The starting design is an antibody Fv that sits on a largely helical surface of a DUF1642 domain-containing protein from Bradyrhizobium. All structures and changes in binding described here are computed predictions, not experimental observations.

Target sequence: MPVTFKDILQAFEFADVSGGMGECHTFVCRQTGKIYYQFDDDSLQDLEEDELPDDIEDEAKYLRIPNSRDFDLGKPLVIAFVRELLPDDLDEVRYFFSKRGAYQKFKALLSRRRAIGAWHDYRNKATERALRDWCEVHSIEIVD

Starting design: VH: EVTLKESGPALVKPTQTLTLTCTFSGFIELFFLVVAGWIRQPPGKALEWLANILGKKEKVYNPSLKNRLTISKDTSKNQVVLTMTNMDPVDTATYYCARWRNLAFSVWGQGTMVTVSS VL: DIQMTQSPSSLSASVGDRVTITCLASEDINKALAWYQQKPGKAPKLLIYAADNLQSGVPSRFSGSGSGTDYTLTISSLQPEDFATYYCQQSRKLPLTFGGGTKVEIK

Modelled complex:
Amino acid sequence: MPVTFKDILQAFEFADVSGGMGECHTFVCRQTGKIYYQFDDDSLQDLEEDELPDDIEDEAKYLRIPNSRDFDLGKPLVIAFVRELLPDDLDEVRYFFSKRGAYQKFKALLSRRRAIGAWHDYRNKATERALRDWCEVHSIEIVD
Amino acid sequence: EVTLKESGPALVKPTQTLTLTCTFSGFIELFFLVVAGWIRQPPGKALEWLANILGKKEKVYNPSLKNRLTISKDTSKNQVVLTMTNMDPVDTATYYCARWRNLAFSVWGQGTMVTVSS
Amino acid sequence: DIQMTQSPSSLSASVGDRVTITCLASEDINKALAWYQQKPGKAPKLLIYAADNLQSGVPSRFSGSGSGTDYTLTISSLQPEDFATYYCQQSRKLPLTFGGGTKVEIK
Repeated sequence: MPVTFKDILQAFEFADVSGGMGECHTFVCRQTGKIYYQFDDDSLQDLEEDELPDDIEDEAKYLRIPNSRDFDLGKPLVIAFVRELLPDDLDEVRYFFSKRGAYQKFKALLSRRRAIGAWHDYRNKATERALRDWCEVHSIEIVD
Repeated sequence: EVTLKESGPALVKPTQTLTLTCTFSGFIELFFLVVAGWIRQPPGKALEWLANILGKKEKVYNPSLKNRLTISKDTSKNQVVLTMTNMDPVDTATYYCARWRNLAFSVWGQGTMVTVSS
Repeated sequence: DIQMTQSPSSLSASVGDRVTITCLASEDINKALAWYQQKPGKAPKLLIYAADNLQSGVPSRFSGSGSGTDYTLTISSLQPEDFATYYCQQSRKLPLTFGGGTKVEIK
């Protein structure tokens, strides 16, 4: 059964931002396309409307939806963005990644260049490409 | 405009580990988003899919060979690497790397013949 | 696993002939099917993706059709460069699987 791309993307985004409240993993059922949210915290899990299947660990039935780290959407994407849209800053940004705190420095550069919106658009396009390719690689049929 | 080239040993002894490298040329800087795979073809026989990779961690393997295969990507060199353990004479084949796009292998390397014999 | 059965396994044809190759999937693959051409000693080349989409740079004499389990590659007027082996491949379900091939030979 197909799954909507919107639901896959929502699950990806939710899992990607949830780290401060404990870890959340998201799974798509290969047969039904239904998405399940698994929380480390039992109190959060009890609030979730859909109960986790007892067999959620069965990789033949359920596939974990990746996060942005799994897609390598960190440094390589930043370098690609800067090369394309902020080329005069490329050497500086490469230097950021030779030190700790690279992402904070990059965000500060984006603010100085008024490029936060351009970065978010670039990252969103790359994320959509990665998630759609992931669905294809795992033979997950999607609808829009 | 993108081309792929396989490299690795032409001869491997039984039980040894095979390592094959696929190098992408003419490619743009978004190599880390490219989906790639490996396919083999024994002499005179049909094609057999081995593995696909997206990013660093998103990998799928042919289950009949899963315990023997490792696929990885080196974005600094524009390379995809396949490792296959415990080689046997039945693994003698031409090995291809290919780019995956639109539910198909859209661009193929020329292939490299690997012979497994004593 | 989804088995892909191609027929015929070989055929002989003349330049100018209309050639039809069939691929049967063991279960519904919902048009998740590709066709490849392979010449001796060469890598496969993608002709058709998603059952009926012509890959860029492929001559319009090639066309694909079908749905469900039954798929067809058609060459409307065979050319000298079309003598090759043709493979179908499904991408509906892992593992990805190929047909056994159809060899098109000079009559």

Binder residues carry H: for the heavy chain or L: for the light chain, and target residues have no prefix. Numbering runs sequentially along each chain and follows no antibody scheme.

In CDR-H1, H:Glu29 forms a salt bridge with Arg83, H:Phe32 rests on Pro76 and Leu77, and H:Val35 meets Asp133 and Val137. In CDR-H2, H:Leu54 lies against Phe71, Asp133 and Trp134, while H:Lys56 and H:Lys57 pair with Asp72 and Asp70. Nearby, H:Glu58 reaches Pro66 and Trp134, and H:Val60 covers Val137 and His138. CDR-H3 engages Glu136 through H:Leu103. From the light chain, L:Leu94 touches His138, and L:Asn30 and L:Arg92 make polar contacts with Glu141.

## Variant 1: H:Phe32Asn

H:Phe32Asn puts a small amide in place of the CDR-H1 ring that rests on Pro76 and Leu77. The binder bearing it is predicted to outperform the starting design by a wide margin. It becomes the template, the best design so far and the basis for further replacements.

H:Asn32 hydrogen-bonds to the backbone of Asp70 and Phe71 and lies against Asp72. Meanwhile H:Leu30 settles onto Pro76, Leu77 and Ala80, and the like-charge approaches of H:Glu58 to Asp70 and H:Arg99 to Arg129 disappear. The loop probably benefits from gaining a polar anchor while keeping the nonpolar patch covered.

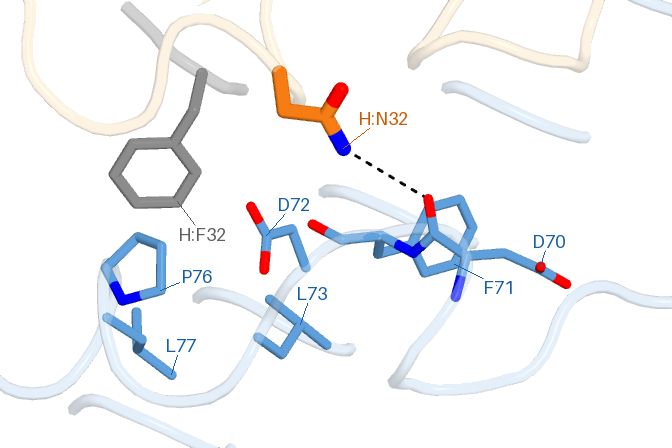
H:Phe32Asn, with the old side chain in gray, the new one in orange, and target residues including Asp70, Phe71, Asp72, Pro76 and Leu77 in blue. The close-ups each come from a single predicted structure, whose polar contacts are dashed; the text counts only contacts that most of the models share.

## Variant 2: H:Glu58Leu

H:Glu58Leu replaces a CDR-H2 glutamate that lies against Pro66 and Trp134 and hydrogen-bonds to Trp134 and His138. In the model, it appears to impair binding severely, and the template is kept.

No reliable pose emerges, so the new contacts are unknown. Leucine offers nonpolar surface but no side-chain hydrogen bonds, which suggests that packing alone is insufficient here.

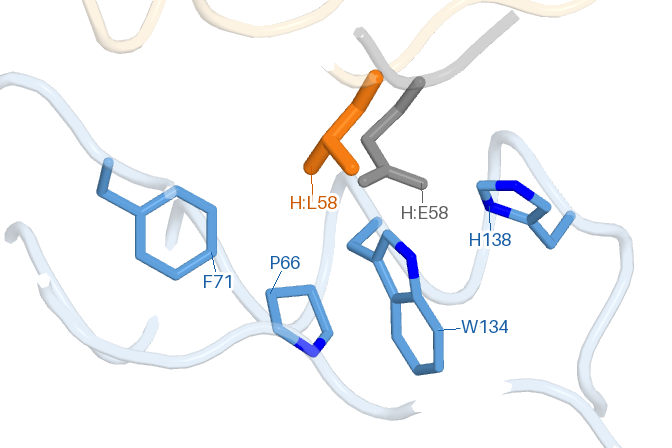
H:Glu58Leu beside the target's Pro66, Phe71, Trp134 and His138.

## Variant 3: H:Glu58Trp

H:Glu58Trp substitutes an indole for the same glutamate, the partner of Pro66, Trp134 and His138. Relative to the template, it is predicted to strongly disfavor complex formation and is set aside.

Again the binder cannot be placed with confidence. Tryptophan and leucine differ greatly in size and shape, so their shared inability to accept the carboxylate's hydrogen bonds is the simplest explanation.

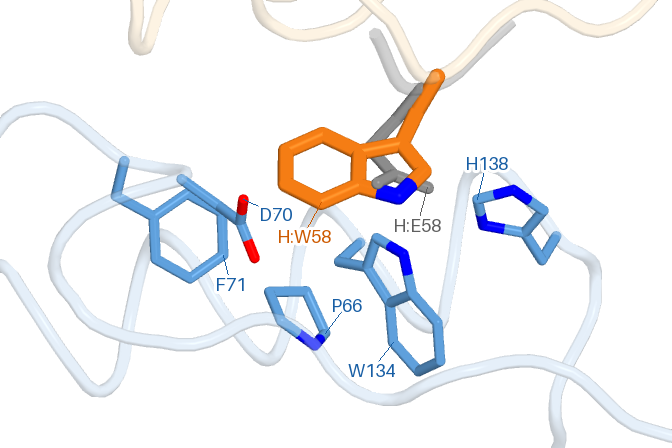
H:Glu58Trp with Pro66, Asp70, Phe71, Trp134 and His138 of the target.

## Variant 4: H:Asn32Ser/H:Asn102Asp

H:Asn32Ser shortens the residue bonded to the backbone of Asp70 and Phe71, while H:Asn102Asp adds charge at a CDR-H3 position that only grazes Arg129 and Glu136. Compared with the template, the pair produces looser computed binding, and neither replacement is retained.

H:Ser32 still touches Asp72 but lacks the backbone hydrogen bonds. H:Asp102 gains a salt bridge with Arg129 while sitting close to the negative Glu136. Elsewhere, H:Glu58 approaches Asp70, and H:Glu29 leaves Ala80 and Arg83. Lost bonds and added repulsion may outweigh the new bridge, although the two replacements cannot be judged separately.

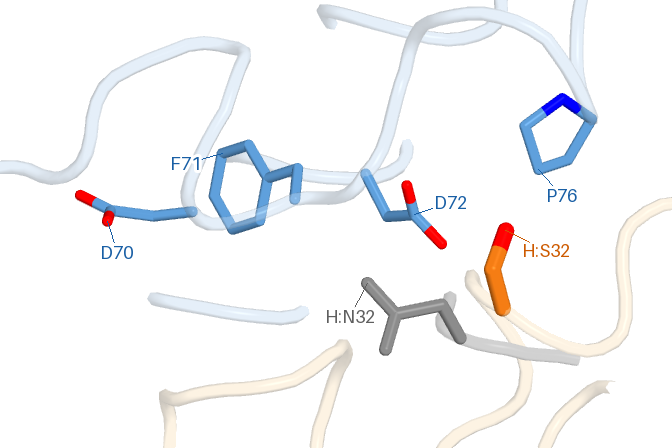
H:Asn32Ser near the target's Asp70, Phe71, Asp72 and Pro76.

## Variant 5: H:Val60Thr/H:Trp100Phe

H:Val60Thr introduces a hydroxyl into the side chain covering Val137 and His138. H:Trp100Phe reduces a CDR-H3 ring that scarcely reaches Glu136. Given both replacements, the variant is expected to surpass the template in binding, and it becomes the new template.

H:Thr60 keeps the contacts of valine, whose branched shape it shares, and H:Phe100 now lies against Glu136. The smaller ring may fit the helix better, and threonine may suit the partly polar surroundings of His138. Either or both could supply the gain.

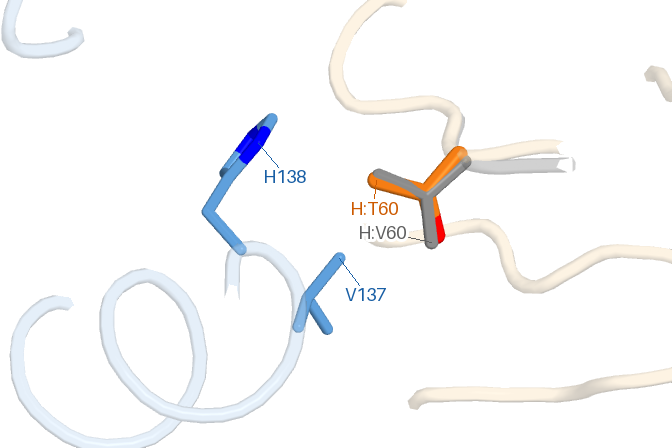
H:Val60Thr alongside Val137 and His138 of the target.

## Variant 6: L:Leu94Phe

L:Leu94Phe enlarges the CDR-L3 residue that rests on His138 and Ser139. By prediction, it leaves the binder holding the target far less tightly, so leucine stays.

The model finds no dependable arrangement for the complex. A plausible reading is that the rigid ring cannot fit where leucine does, at the point where the target's helix gives way to a loop.

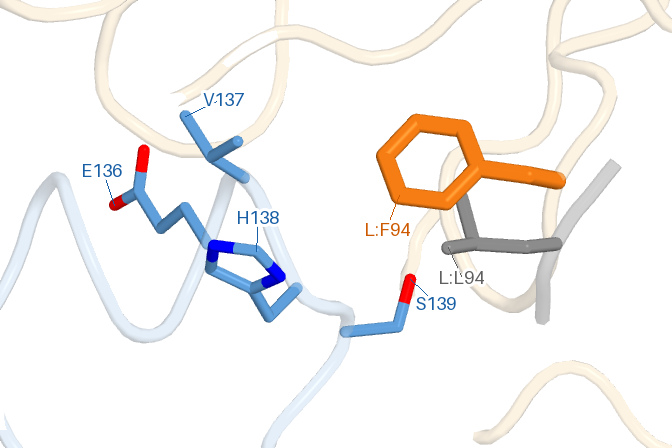
L:Leu94Phe with the target's Glu136, Val137, His138 and Ser139.

## Variant 7: H:Leu30Asp/H:Glu58Tyr

H:Leu30Asp puts a charge in place of the leucine covering Pro76, Leu77 and Ala80. H:Glu58Tyr removes the carboxylate that bonds to Trp134 and His138 and lies near the like-charged Asp70. The binder bearing both is predicted to underperform the template badly and is not carried forward.

It adopts a different pose, in which H:Asp30 hydrogen-bonds to Gln10 and H:Tyr58 meets Phe14 and Phe39. The original site is probably disfavored because a nonpolar contact and a polar anchor are removed together, though the share of each is unknown.

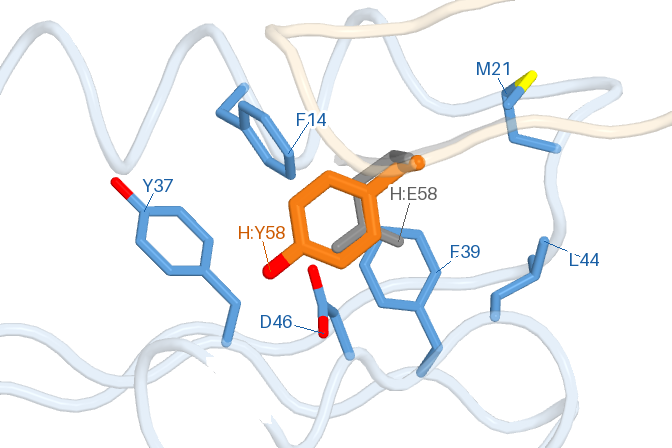
H:Glu58Tyr, with the old binder laid onto the new pose, near target residues including Phe14, Met21, Tyr37 and Phe39.

## Variant 8: L:Leu96His

L:Leu96His places an imidazole at a CDR-L3 position in marginal contact with Ser139. It appears to improve modelled binding and joins the template.

Histidine likewise only brushes Ser139, while H:Leu33 loses contact with Leu73 and L:Leu94 with Ser139. These contacts do not explain the gain. An effect on how the binder's loops support one another is possible.

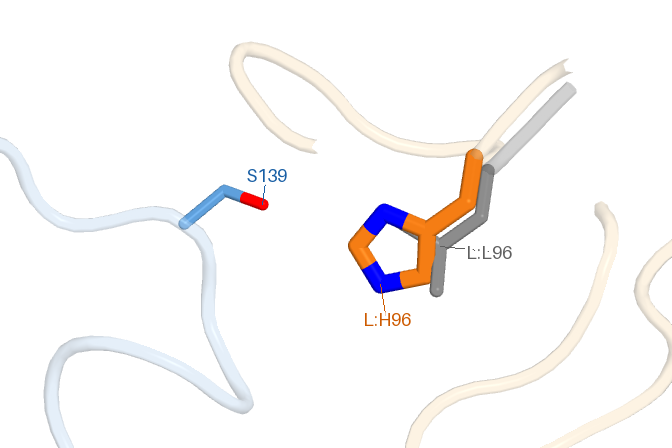
L:Leu96His next to Ser139 of the target.

## Variant 9: H:Thr60Tyr

H:Thr60Tyr exchanges the compact residue on Val137 and His138 for a large phenol. Relative to the template, it seems to disfavor complex formation sharply in the model, and threonine is retained.

No trustworthy pose is obtained. Because valine and threonine both fit here, bulk is a likelier cause than the hydroxyl group.

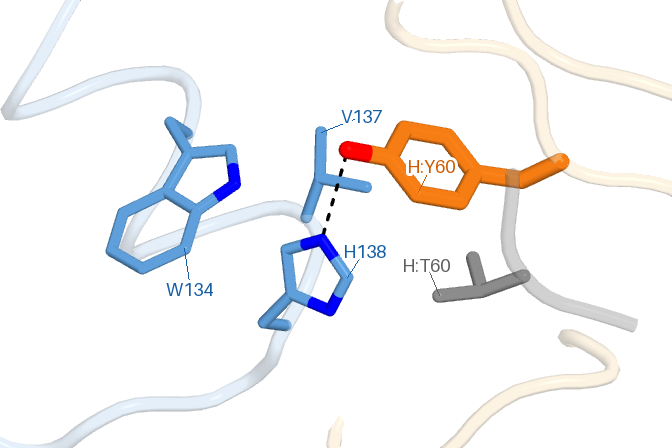
H:Thr60Tyr beside the target's Trp134, Val137 and His138.

## Variant 10: H:Phe105Tyr

H:Phe105Tyr adds a hydroxyl to a CDR-H3 ring that has no persistent contact with the target. Compared with the template, it produces looser predicted binding and is dropped.

Tyrosine makes no lasting contact either, so the interface offers no direct explanation. The hydroxyl might disturb packing within the Fv.

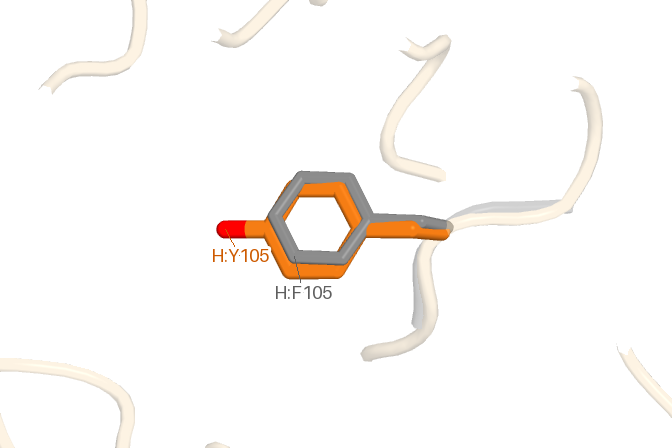
H:Phe105Tyr, with no target residue near enough to be drawn.

## Variant 11: H:Leu30Asn/H:Phe105Tyr

H:Leu30Asn swaps the leucine on Pro76, Leu77 and Ala80 for a polar residue, and H:Phe105Tyr again alters the ring away from the target. Given this pair, the variant is expected to fall far short of the template in binding, and the template stands.

The binder's position is too uncertain to assign contacts. The loss exceeds that of H:Phe105Tyr alone, which implicates H:Leu30Asn. An amide is presumably a poor partner for these three nonpolar side chains, as aspartate would also be.

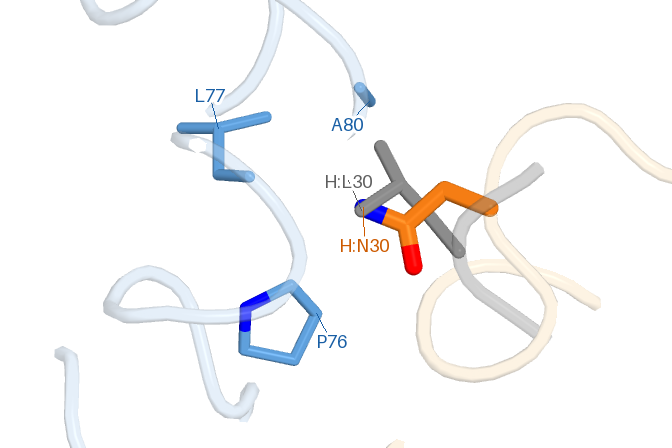
H:Leu30Asn with Pro76, Leu77 and Ala80 of the target.

## Variant 12: L:Lys93Gln

L:Lys93Gln removes a positive charge from a CDR-L3 residue that only skims Ser139. According to the model, it probably leaves the binder holding the target about as tightly, and the template keeps lysine.

Glutamine touches Ser139 just as lightly, and H:Leu33 regains Leu73. The charge at this peripheral position seems to matter little.

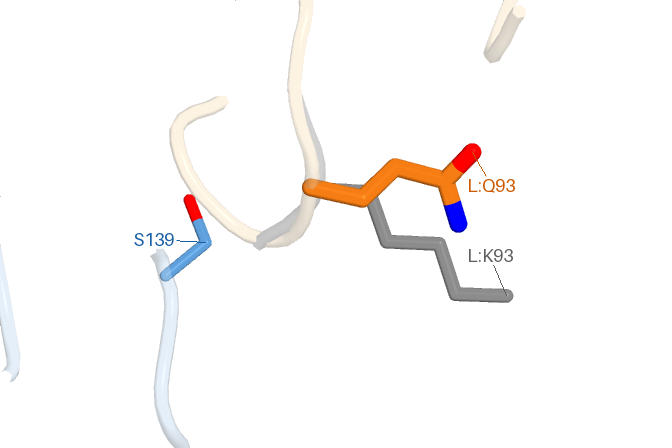
L:Lys93Gln near the target's Ser139.

## Variant 13: H:Asn32Phe

H:Asn32Phe restores the starting ring in place of the amide that touches Asp72 and bonds to the backbone of Asp70 and Phe71. The binder bearing it is predicted to underperform the template, so asparagine stays.

H:Phe32 lies against Asp72, Pro76 and Leu77, and H:Leu33 reaches Leu73. However, the backbone hydrogen bonds vanish and H:Leu30 loses Pro76. The ring apparently gives up a polar anchor to compete for surface that leucine already covers.

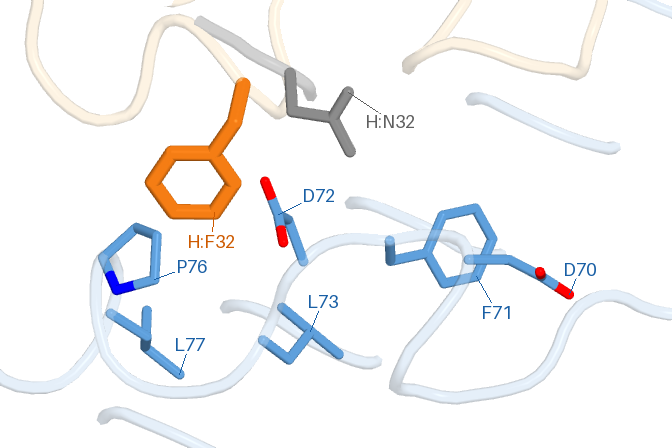
H:Asn32Phe among the target's Asp70, Phe71, Asp72, Leu73, Pro76 and Leu77.

## Variant 14: H:Asn32Phe/L:Lys93Gln

H:Asn32Phe/L:Lys93Gln removes both the amide bonded to Asp70 and Phe71 and the charge near Ser139. The combination appears to impair computed binding and is not adopted.

H:Phe32 again trades its predecessor's hydrogen bonds for contact with Pro76 and Leu77, and L:Gln93 hardly reaches Ser139. H:Leu33 gains Leu73, while H:Leu30 this time loses Ala80. Since L:Lys93Gln alone is about neutral and H:Asn32Phe alone is unfavorable, the ring is the likely cause.

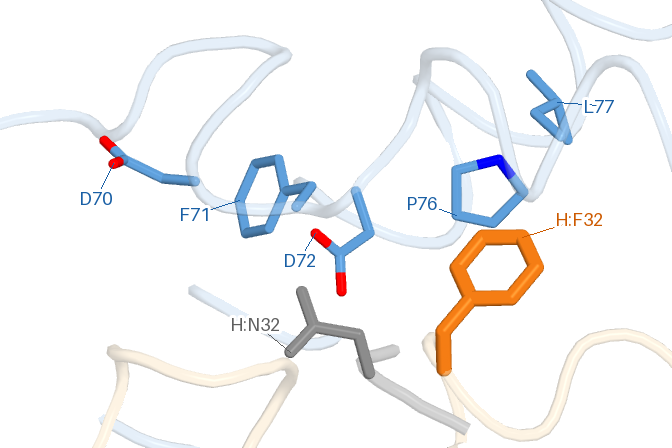
H:Asn32Phe in the double variant, with Asp70, Phe71, Asp72, Pro76 and Leu77 of the target.

## The final design and what the target favors

The best design of the series is variant 8, which carries H:Phe32Asn/H:Val60Thr/H:Trp100Phe/L:Leu96His. It is predicted to bind far better than the starting design, and its interface is modelled with confidence.

Final design: VH: EVTLKESGPALVKPTQTLTLTCTFSGFIELFNLVVAGWIRQPPGKALEWLANILGKKEKTYNPSLKNRLTISKDTSKNQVVLTMTNMDPVDTATYYCARFRNLAFSVWGQGTMVTVSS VL: DIQMTQSPSSLSASVGDRVTITCLASEDINKALAWYQQKPGKAPKLLIYAADNLQSGVPSRFSGSGSGTDYTLTISSLQPEDFATYYCQQSRKLPHTFGGGTKVEIK

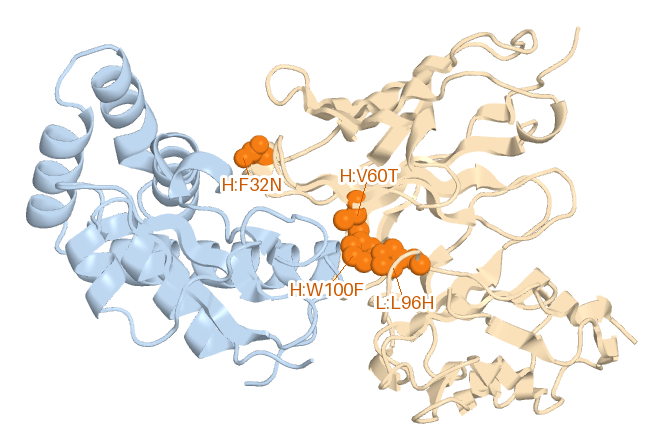
The whole final complex, with the target in pale blue, the binder in pale orange, and side chains that differ from the start as orange spheres.

The predictions favor two polar anchors. One is asparagine at H:32, which reaches the backbone of Asp70 and Phe71. The other is glutamate at H:58, which bonds to Trp134 and His138. Around them, the preferred side chains are modest in size: leucine at H:30 on Pro76, Leu77 and Ala80, a small branched residue at H:60 on Val137 and His138, and leucine at L:94 on His138. Phenylalanine at H:100 is supported only jointly with threonine at H:60, and histidine at L:96 is favored for reasons the contacts leave open.

Other contacts persist without being tested by replacement. H:Val35 and H:Leu54 lie along the helix bearing Asp133, H:Lys57 pairs with Asp70, H:Leu103 engages Glu136, and L:Asn30 and L:Arg92 hold Glu141.

The predictions argue against trading either anchor for hydrophobic bulk, making H:30 polar, placing aromatic rings at H:60 or L:94, or adding a hydroxyl to H:Phe105.